# Mutating a nanobody against YhjQ

The starting design is a 116-residue nanobody (VHH) that sits against helices of the cysteine-rich protein YhjQ. All structures and binding outcomes here are computed, not measured.

Target sequence: MAHEQHQQLLKTLHECMEACNHCFDACLEEEDVKMMAECIRLDRECADMCAYLEQAITRNSPFVKELAGVCAAICEACGNECQKHNHVHCQKCAEACFECAMACKAAA

Starting nanobody: EVQLVESGGGLVQPGRSLTLSCAASGFTVEDLLMGWYRQAPGKQRELVAAIRDDRITYADSVKGRFTISRDNAKNSIYLQMNSLRPEDTALYYCAAMDLEKYPDYWGQGTQVTVSS

Co-folded model of the target and the binder:
């Protein structure tokens, strides 16, 4: 019931989690992995947070508002880092993260 | 310092059009992620449309009917709303997200009512 009012956010969270996991894996394949280290760390943080918030919404957690705020902050940080890199996987991840952050703000 | 002022809301009949405007001061709209949100009575606030650089996102419910745009010379963003439906009735907010950090900025909202 409560999760029905968050259907747009749930879809966005899932897509962002997928984009961040894809970017995480792709960054590990880059020739200069050390250059990608912060992107890798934030991809991990963002993917995990998106998955957690999705679960919290689905089980009607009383903390969804607070968690959405944290998720938005992590997505903003991840998006900011990923957009610095010219790789396609980074640019796509940055787009997904910014869209997710904006969607999370609606619930925060 | 930072302000977002929405305008253009009103009462319209189903099938008609409205254009919402959001004038920004204290920052440059080109530099931030800008968006339109809406909240109907008793419902959760939801994202309607967002623009960053040349990238645009729309909620599925408005895709094909609404168009977000940016006018850098007027430091403003707009929401062109065509083929309006009663379900679009809501308080519409302009928002700006600082990519570096908090805080996010929100306007006061402009009411759109679609009714016979």
């Amino acid at each position: 019931m409560a999760h029905e009012q968050h259907q747009q956010l749930l879809k966005t969270l899932h897509e962002c989690m997928e984009a961040c996991n894809h970017c995480f894996d792709a960054c590990l394949e880059e020739e200069d992995v050390k250059m990608m280290a912060e992107c890798i760390r934030l991809d991990r943080e963002c993917a995990d947070m998106c998955a957690y918030l999705e679960q919290a919404i689905t089980r009607n957690s009383p903390f969804v508002k607070e968690l959405a705020g944290v998720c938005a902050a992590i997505c903003e940080a991840c998006g900011n880092e990923c957009q610095k890199h010219n790789h396609v996987h980074c640019q796509k991840c940055a787009e997904a993260c910014f869209e997710c952050a904006m969607a999370c703000k609606a619930a925060a | 310092e930072v302000q977002l002022v929405e305008s253009g809301g009103g009462l319209v009949q189903p099938g008609r059009s409205l254009t919402l405007s959001c004038a920004a001061s204290g920052f440059t709209v080109e530099d931030l992620l800008m968006g339109w949100y809406r909240q109907a009575p008793g419902k959760q606030r939801e994202l309607v449309a967002a623009i960053r650089d040349d990238r645009i996102t729309y909620a599925d419910s408005v895709k094909g009917r609404f168009t977000i745009s940016r006018d850098n010379a007027k430091n403003s963003i707009y929401l062109q709303m065509n083929s309006l439906r009663p379900e679009d009735t809501a308080l519409y907010y302009c928002a700006a997200m600082d990519l570096e950090k908090y805080p996010d900025y929100w306007g006061q909202g402009t009411q759109v009512t679609v009714s016979s």

Residues are numbered sequentially along each chain, not by an antibody scheme.

The binder's Leu33, Tyr37, Leu47 and Ala50 gather around the target's hydrophobic Met102. In the binder's CDR3 loop, Met97 rests against target Lys105, and Asp104 forms a salt bridge with the same lysine. From CDR2, Arg52, Arg55 and Thr57 reach the target's Phe98, Glu95 and Glu99, respectively. This design is the current lead, and each trial mutates the current lead and is compared with it.

## Trial 1: Lys101His

Does Lys101His reduce the binder's affinity for the target?

Prediction: No, affinity seems steady. Neither lysine nor histidine keeps a lasting contact with the target from this CDR3 position, which may be why giving up a full positive charge matters little. The mutation is not kept.

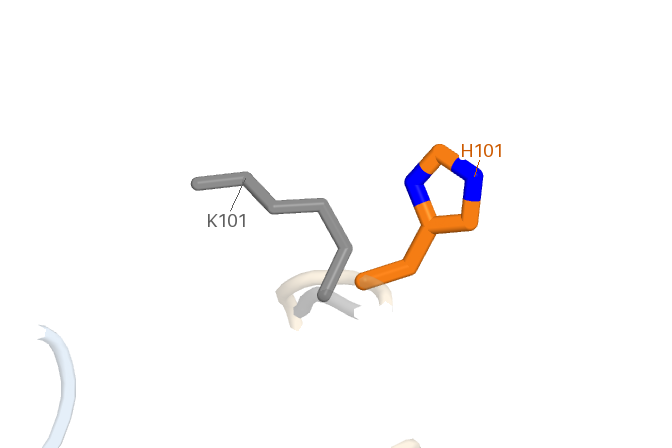
Lys101His, with the old side chain in gray and the new in orange; target residues, blue in the close-ups, are too distant to appear here. These views use one predicted model apiece and draw its polar contacts as dashes; some don't hold up in repeat predictions, and the text doesn't count them.

## Trial 2: Asp98Asn

What does Asp98Asn do to complex formation?

Prediction: Complex formation is essentially unaffected. The binder's Asp98, in CDR3, has no stable partner on the target, and the neutral asparagine only grazes target Glu76. Removing a negative charge near a glutamate might sound helpful, but no benefit shows, and the aspartate stays.

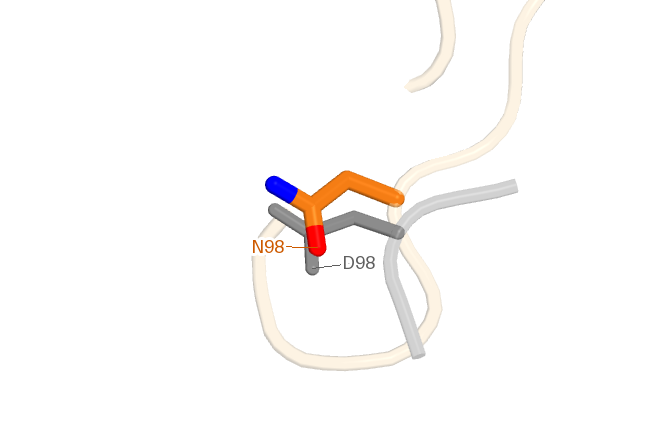
Asp98Asn, with no target residue near enough to draw.

## Trial 3: Lys101Asn

Would swapping the current lead for the Lys101Asn variant improve binding?

Prediction: No, it is a lateral change. Asparagine, like lysine, stays clear of the target. Elsewhere, binder Tyr102 meets target Glu76, and a backbone hydrogen bond to target Gln8 passes from binder Leu47 to Asp60. These shifts bring no net gain, and the current lead stands.

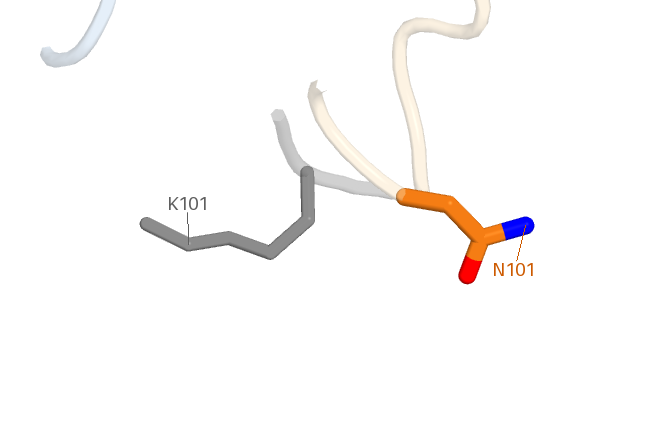
Lys101Asn, with no target residue in range.

## Trial 4: Gly35Met

Can the Gly35Met variant out-bind the current lead?

Prediction: No, it falls far short. The binder's Gly35, in CDR1, makes no lasting contact, but it lies between Leu33 and Tyr37, which both touch target Met102. The variant has no reliable bound arrangement. Plausibly, a long side chain takes up room that the target's methionine needs. Glycine stays.

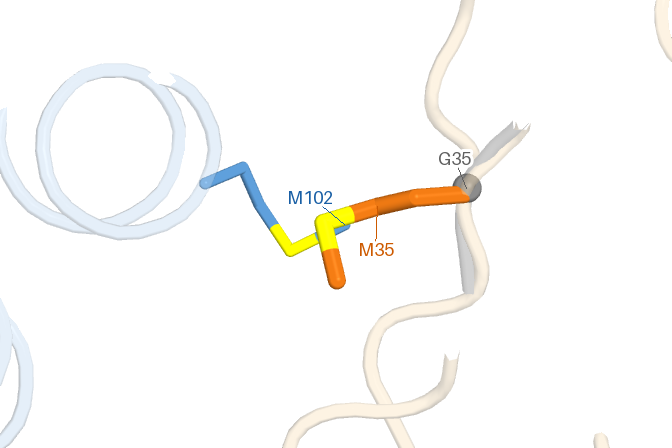
Gly35Met beside target Met102, with the variant overlaid on the earlier design's pose.

## Trial 5: Thr57Tyr

Would the Thr57Tyr variant be a stronger or a weaker candidate for binding?

Prediction: Weaker, it seems. The binder's Thr57 lies against target Glu99, whereas the tyrosine variant cannot be placed with confidence. An aromatic ring may be too bulky for this part of CDR2, and the mutation is dropped.

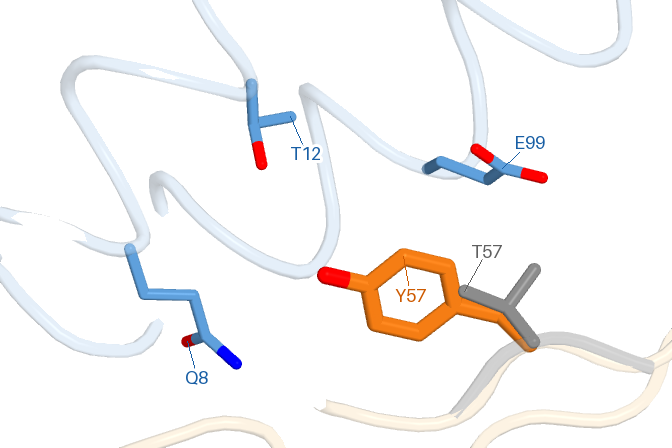
Thr57Tyr overlaid on the earlier pose, with target Gln8, Thr12 and Glu99.

## Trial 6: Met97Glu

Would you expect Met97Glu to destabilise the binder–target complex?

Prediction: Yes, the complex is likely much destabilised. The binder's Met97 leans on target Lys105, so glutamate might seem to offer a salt bridge, yet no dependable binding geometry emerges. Much of a lysine side chain is hydrocarbon, and this position probably needs a nonpolar surface to match it. The current lead is unchanged.

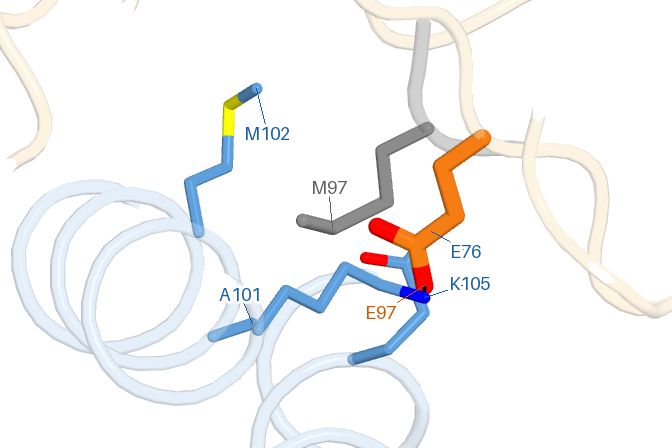
Met97Glu with target Glu76, Ala101, Met102 and Lys105.

## Trial 7: Leu99Lys

Does Leu99Lys lower the binder's affinity?

Prediction: Yes, affinity seems to decrease. The binder's Leu99, in CDR3, only brushes target Glu76. Lysine could in principle pair with that acid, but the variant's placement is uncertain. Leucine's nonpolar bulk may be worth more than a complementary charge, and lysine is not adopted.

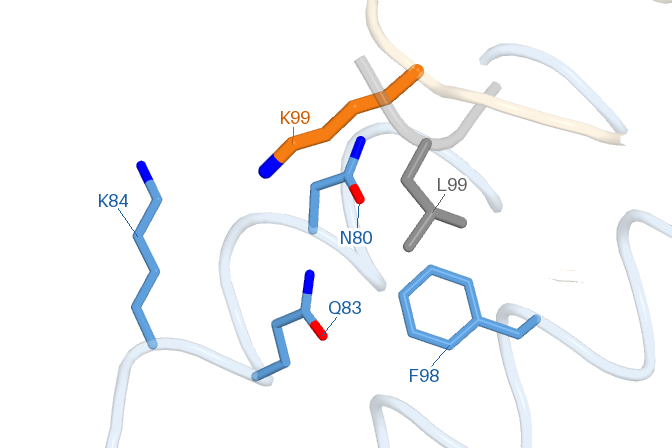
Leu99Lys overlaid on the earlier pose, with target Asn80, Gln83, Lys84 and Phe98.

## Trial 8: Thr57Ser

How does Thr57Ser affect complex formation?

Prediction: Complex formation stays about the same. Serine keeps threonine's contact with target Glu99, suggesting that the extra methyl group is dispensable. Binder Gln44 now touches target Gln5, while binder Leu47 gains contact with target Ala103 and loses its hydrogen bond to Gln8. With no overall gain, threonine stays.

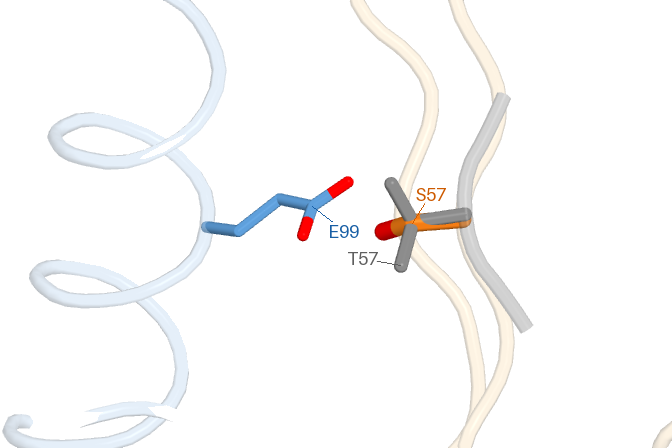
Thr57Ser next to target Glu99.

## Trial 9: Leu99Ala

Would replacing the current lead with the Leu99Ala variant improve binding?

Prediction: No, it is a setback. Trimming leucine to a methyl group leaves the binder without a well-defined position on the target. Leucine's faint contact with target Glu76 hardly explains this, though its bulk may help support CDR3. The mutation is discarded.

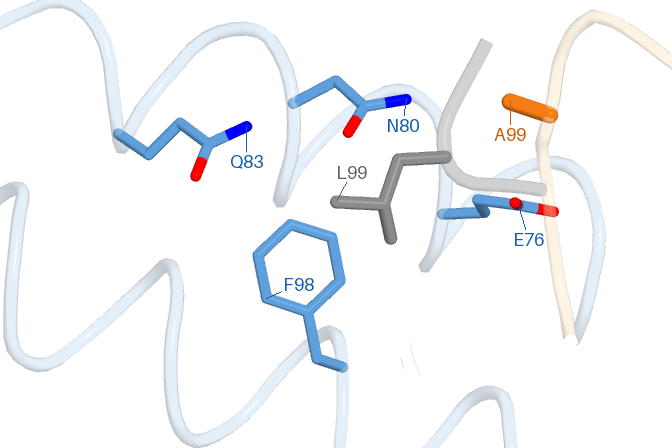
Leu99Ala with target Glu76, Asn80, Gln83 and Phe98.

## Trial 10: Thr57Arg

Can the Thr57Arg variant bind more tightly than the current lead?

Prediction: No, it falls short by a wide margin. Although threonine's partner, target Glu99, is acidic, arginine yields no trustworthy complex and is not kept. With serine tolerated and both tyrosine and arginine disfavoured, small size seems to matter more here than charge.

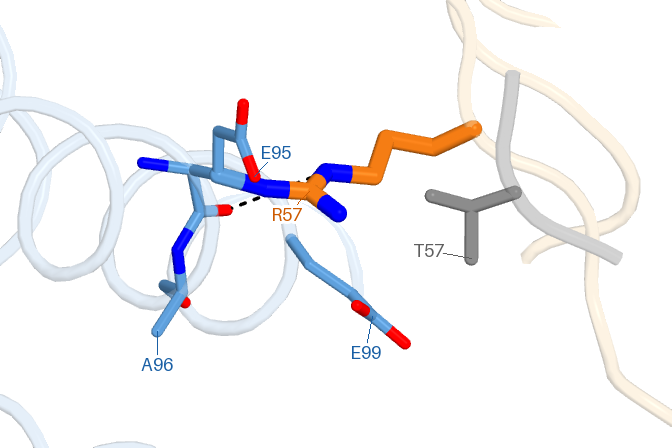
Thr57Arg with target Glu95, Ala96 and Glu99.

## Trial 11: Asp104Lys

Does Asp104Lys make a stronger or a weaker candidate?

Prediction: Much weaker, it seems. The binder's Asp104 forms a salt bridge with target Lys105 but also sits near the like-charged target Glu76. Once its charge is reversed, the binding mode becomes uncertain. The attraction to the target's lysine probably outweighs the repulsion from its glutamate, and aspartate stays.

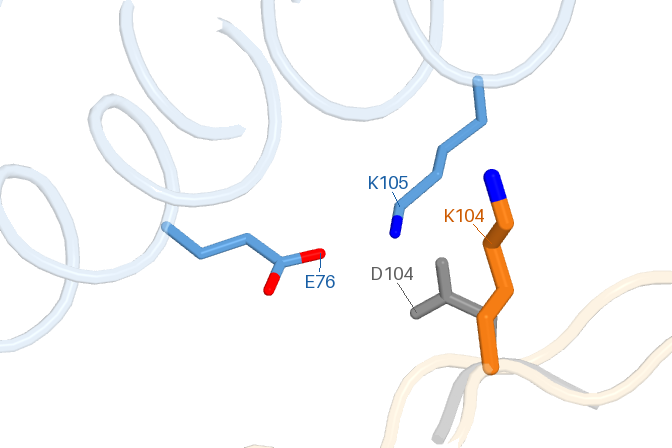
Asp104Lys overlaid on the earlier pose, with target Glu76 and Lys105.

## Trial 12: Arg52Leu

Would you expect Arg52Leu to make the complex less stable?

Prediction: No, stability likely stays the same. The binder's Arg52, in CDR2, hydrogen-bonds to target Gln83 and lies against Phe98. Leucine loses that bond and only skims the ring, while the backbone bond to target Gln8 moves from binder Leu47 to Asp60. Arginine's contacts appear to add little, but leucine offers no advantage and is not kept.

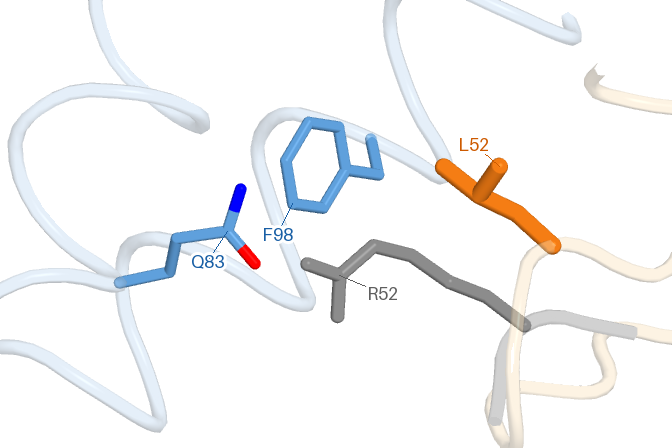
Arg52Leu with target Gln83 and Phe98.

## Trial 13: Arg52Phe

Does Arg52Phe reduce affinity for the target?

Prediction: No, affinity seems to hold. Phenylalanine gives up arginine's contacts and does not stack on target Phe98. Binder Leu47 trades its hydrogen bond to target Gln8 for contact with Ala103. A position can evidently touch the target and still tolerate very different side chains. The current lead stands.

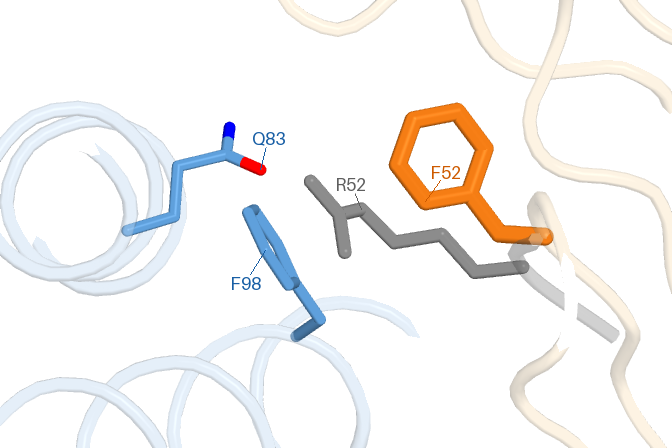
Arg52Phe with target Gln83 and Phe98.

## Trial 14: Leu99Phe

What effect does Leu99Phe have on complex formation?

Prediction: Complex formation is strongly favoured. Where leucine scarcely reaches target Glu76, phenylalanine settles against the target's Ala72, Glu76, Ala101 and Lys105. In the binder's framework, Gly42 gains a backbone hydrogen bond to target Gln5, which binder Gln44 also touches.

Small alanines flanked by the hydrocarbon stems of glutamate and lysine can make a shallow nonpolar seat. A broad, flat ring probably fills it better than leucine, alanine or lysine can. This variant becomes the current lead.

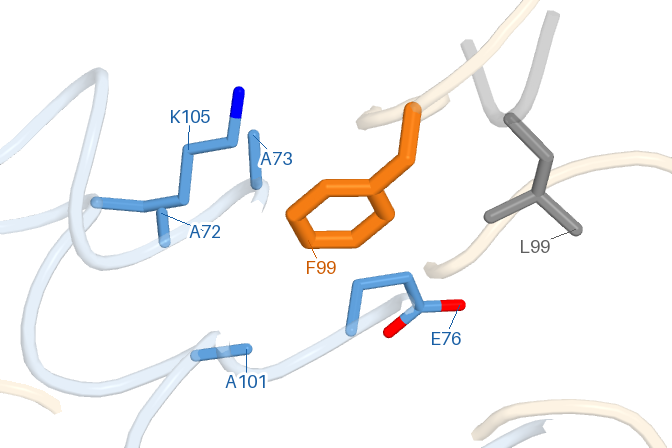
Leu99Phe with target Ala72, Ala73, Glu76, Ala101 and Lys105, the old binder overlaid on the new pose.

## Trial 15: Glu100Gly

Would adding Glu100Gly to the current lead improve binding?

Prediction: No, it is a step back. Neither glutamate nor glycine holds a target contact from this CDR3 position, so contacts do not explain the loss. Glycine's flexibility might loosen the loop that presents the binder's Phe99. Glutamate stays.

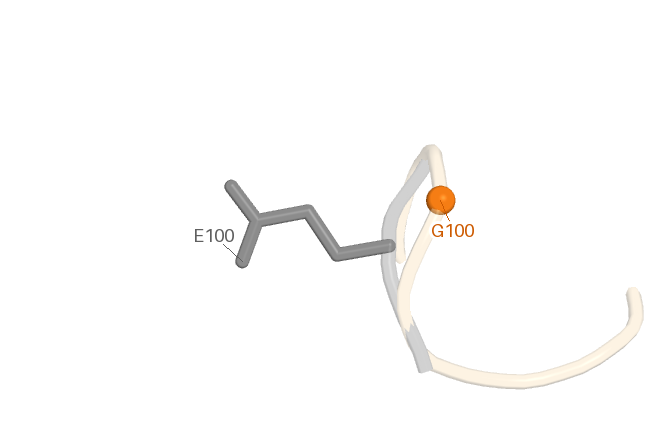
Glu100Gly, with no target residue close enough to show.

## Trial 16: Met97Phe

Can the Met97Phe variant out-bind the current lead?

Prediction: Yes, it can. Phenylalanine keeps methionine's contact with target Lys105 and also reaches target Met102. That methionine gains the binder's Phe99 as a neighbour while losing Thr57. Binder Tyr37 and Leu47 add contacts with target Lys105 and Ala103, respectively.

The ring seems to join CDR3 and the framework into a more continuous hydrophobic surface. The variant, carrying both Phe97 and Phe99, becomes the current lead.

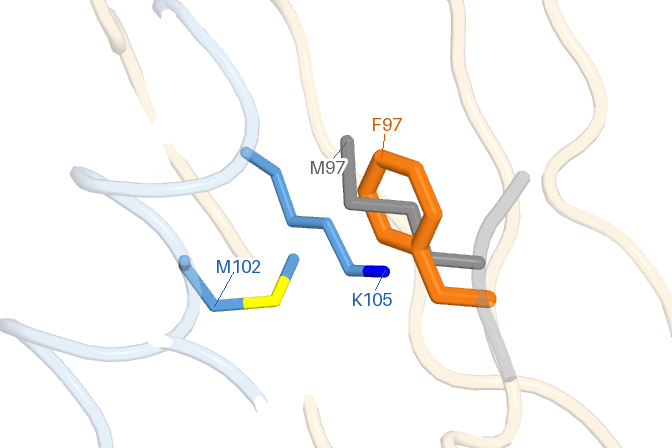
Met97Phe with target Met102 and Lys105.

## Trial 17: Phe97Asp

Would the Phe97Asp variant be a stronger or a weaker binder?

Prediction: Far weaker, it seems. Aspartate removes the ring that lies against target Met102 and Lys105, and no convincing bound structure results. As with glutamate at this position, the likely cost is placing a charge where nonpolar surfaces meet. Phenylalanine stays.

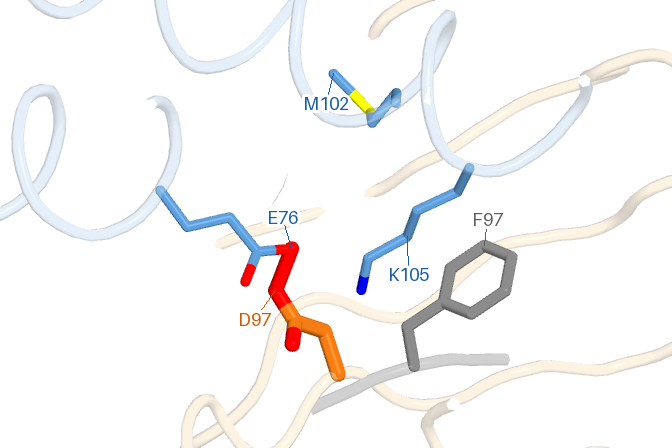
Phe97Asp with target Glu76, Met102 and Lys105.

## Trial 18: Asp53Arg

Would you expect Asp53Arg to destabilise the complex?

Prediction: Yes, the complex is likely greatly destabilised. Neither residue engages the target steadily from this CDR2 position. Binder Arg55 gains contact with target Glu95, but binder Gly42 loses its bond to target Gln5, and binder Phe99 parts from target Met102. The effect may be indirect, and these changes do not clearly account for its size. Aspartate stays.

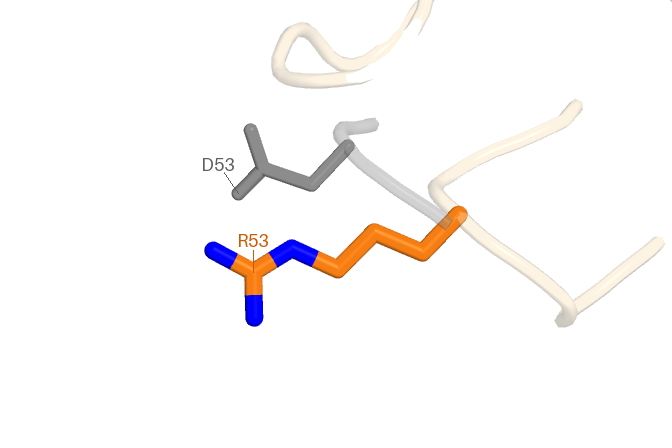
Asp53Arg, with no target residue near enough to appear.

## The resulting design

The best design overall carries Leu99Phe and Met97Phe. It is predicted to bind far better than the starting nanobody, although confidence in its modelled interface is only moderate.

Final sequence: EVQLVESGGGLVQPGRSLTLSCAASGFTVEDLLMGWYRQAPGKQRELVAAIRDDRITYADSVKGRFTISRDNAKNSIYLQMNSLRPEDTALYYCAAFDFEKYPDYWGQGTQVTVSS

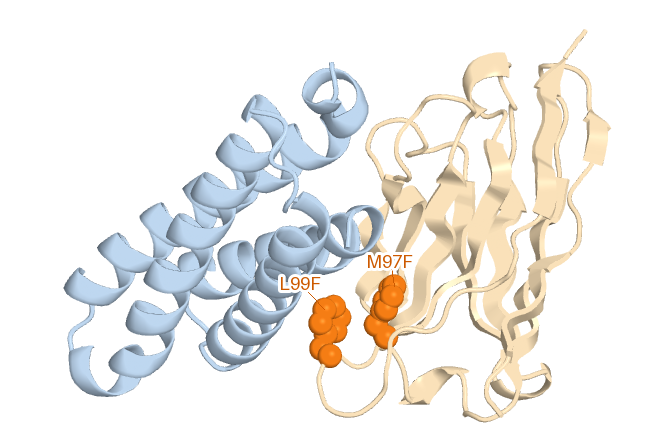
The whole final complex, with the target in pale blue, the binder in pale orange and the side chains from Met97Phe and Leu99Phe as orange spheres.

## What YhjQ wants from a binder

The predictions favour hydrophobic coverage of the target's Met102 and the stem of its Lys105. The binder's Leu33, Tyr37, Leu47 and Ala50 surround the methionine, and phenylalanines at binder positions 97 and 99 reach both residues, with Phe99 extending to target Ala72, Glu76 and Ala101. An acidic residue at binder position 104 suits the charge of target Lys105. The framework adds polar contacts, such as the salt bridge from binder Asp60 to target Lys11, though no trial tests these.

The predictions also favour glycine at binder position 35 and a small side chain at 57, while positions 52, 98 and 101 tolerate the substitutions tried. They argue against acids at 97, lysine or alanine at 99, and charge reversal at 104. They also disfavour Glu100Gly and Asp53Arg, so a binder residue that makes no target contact is not necessarily free to change.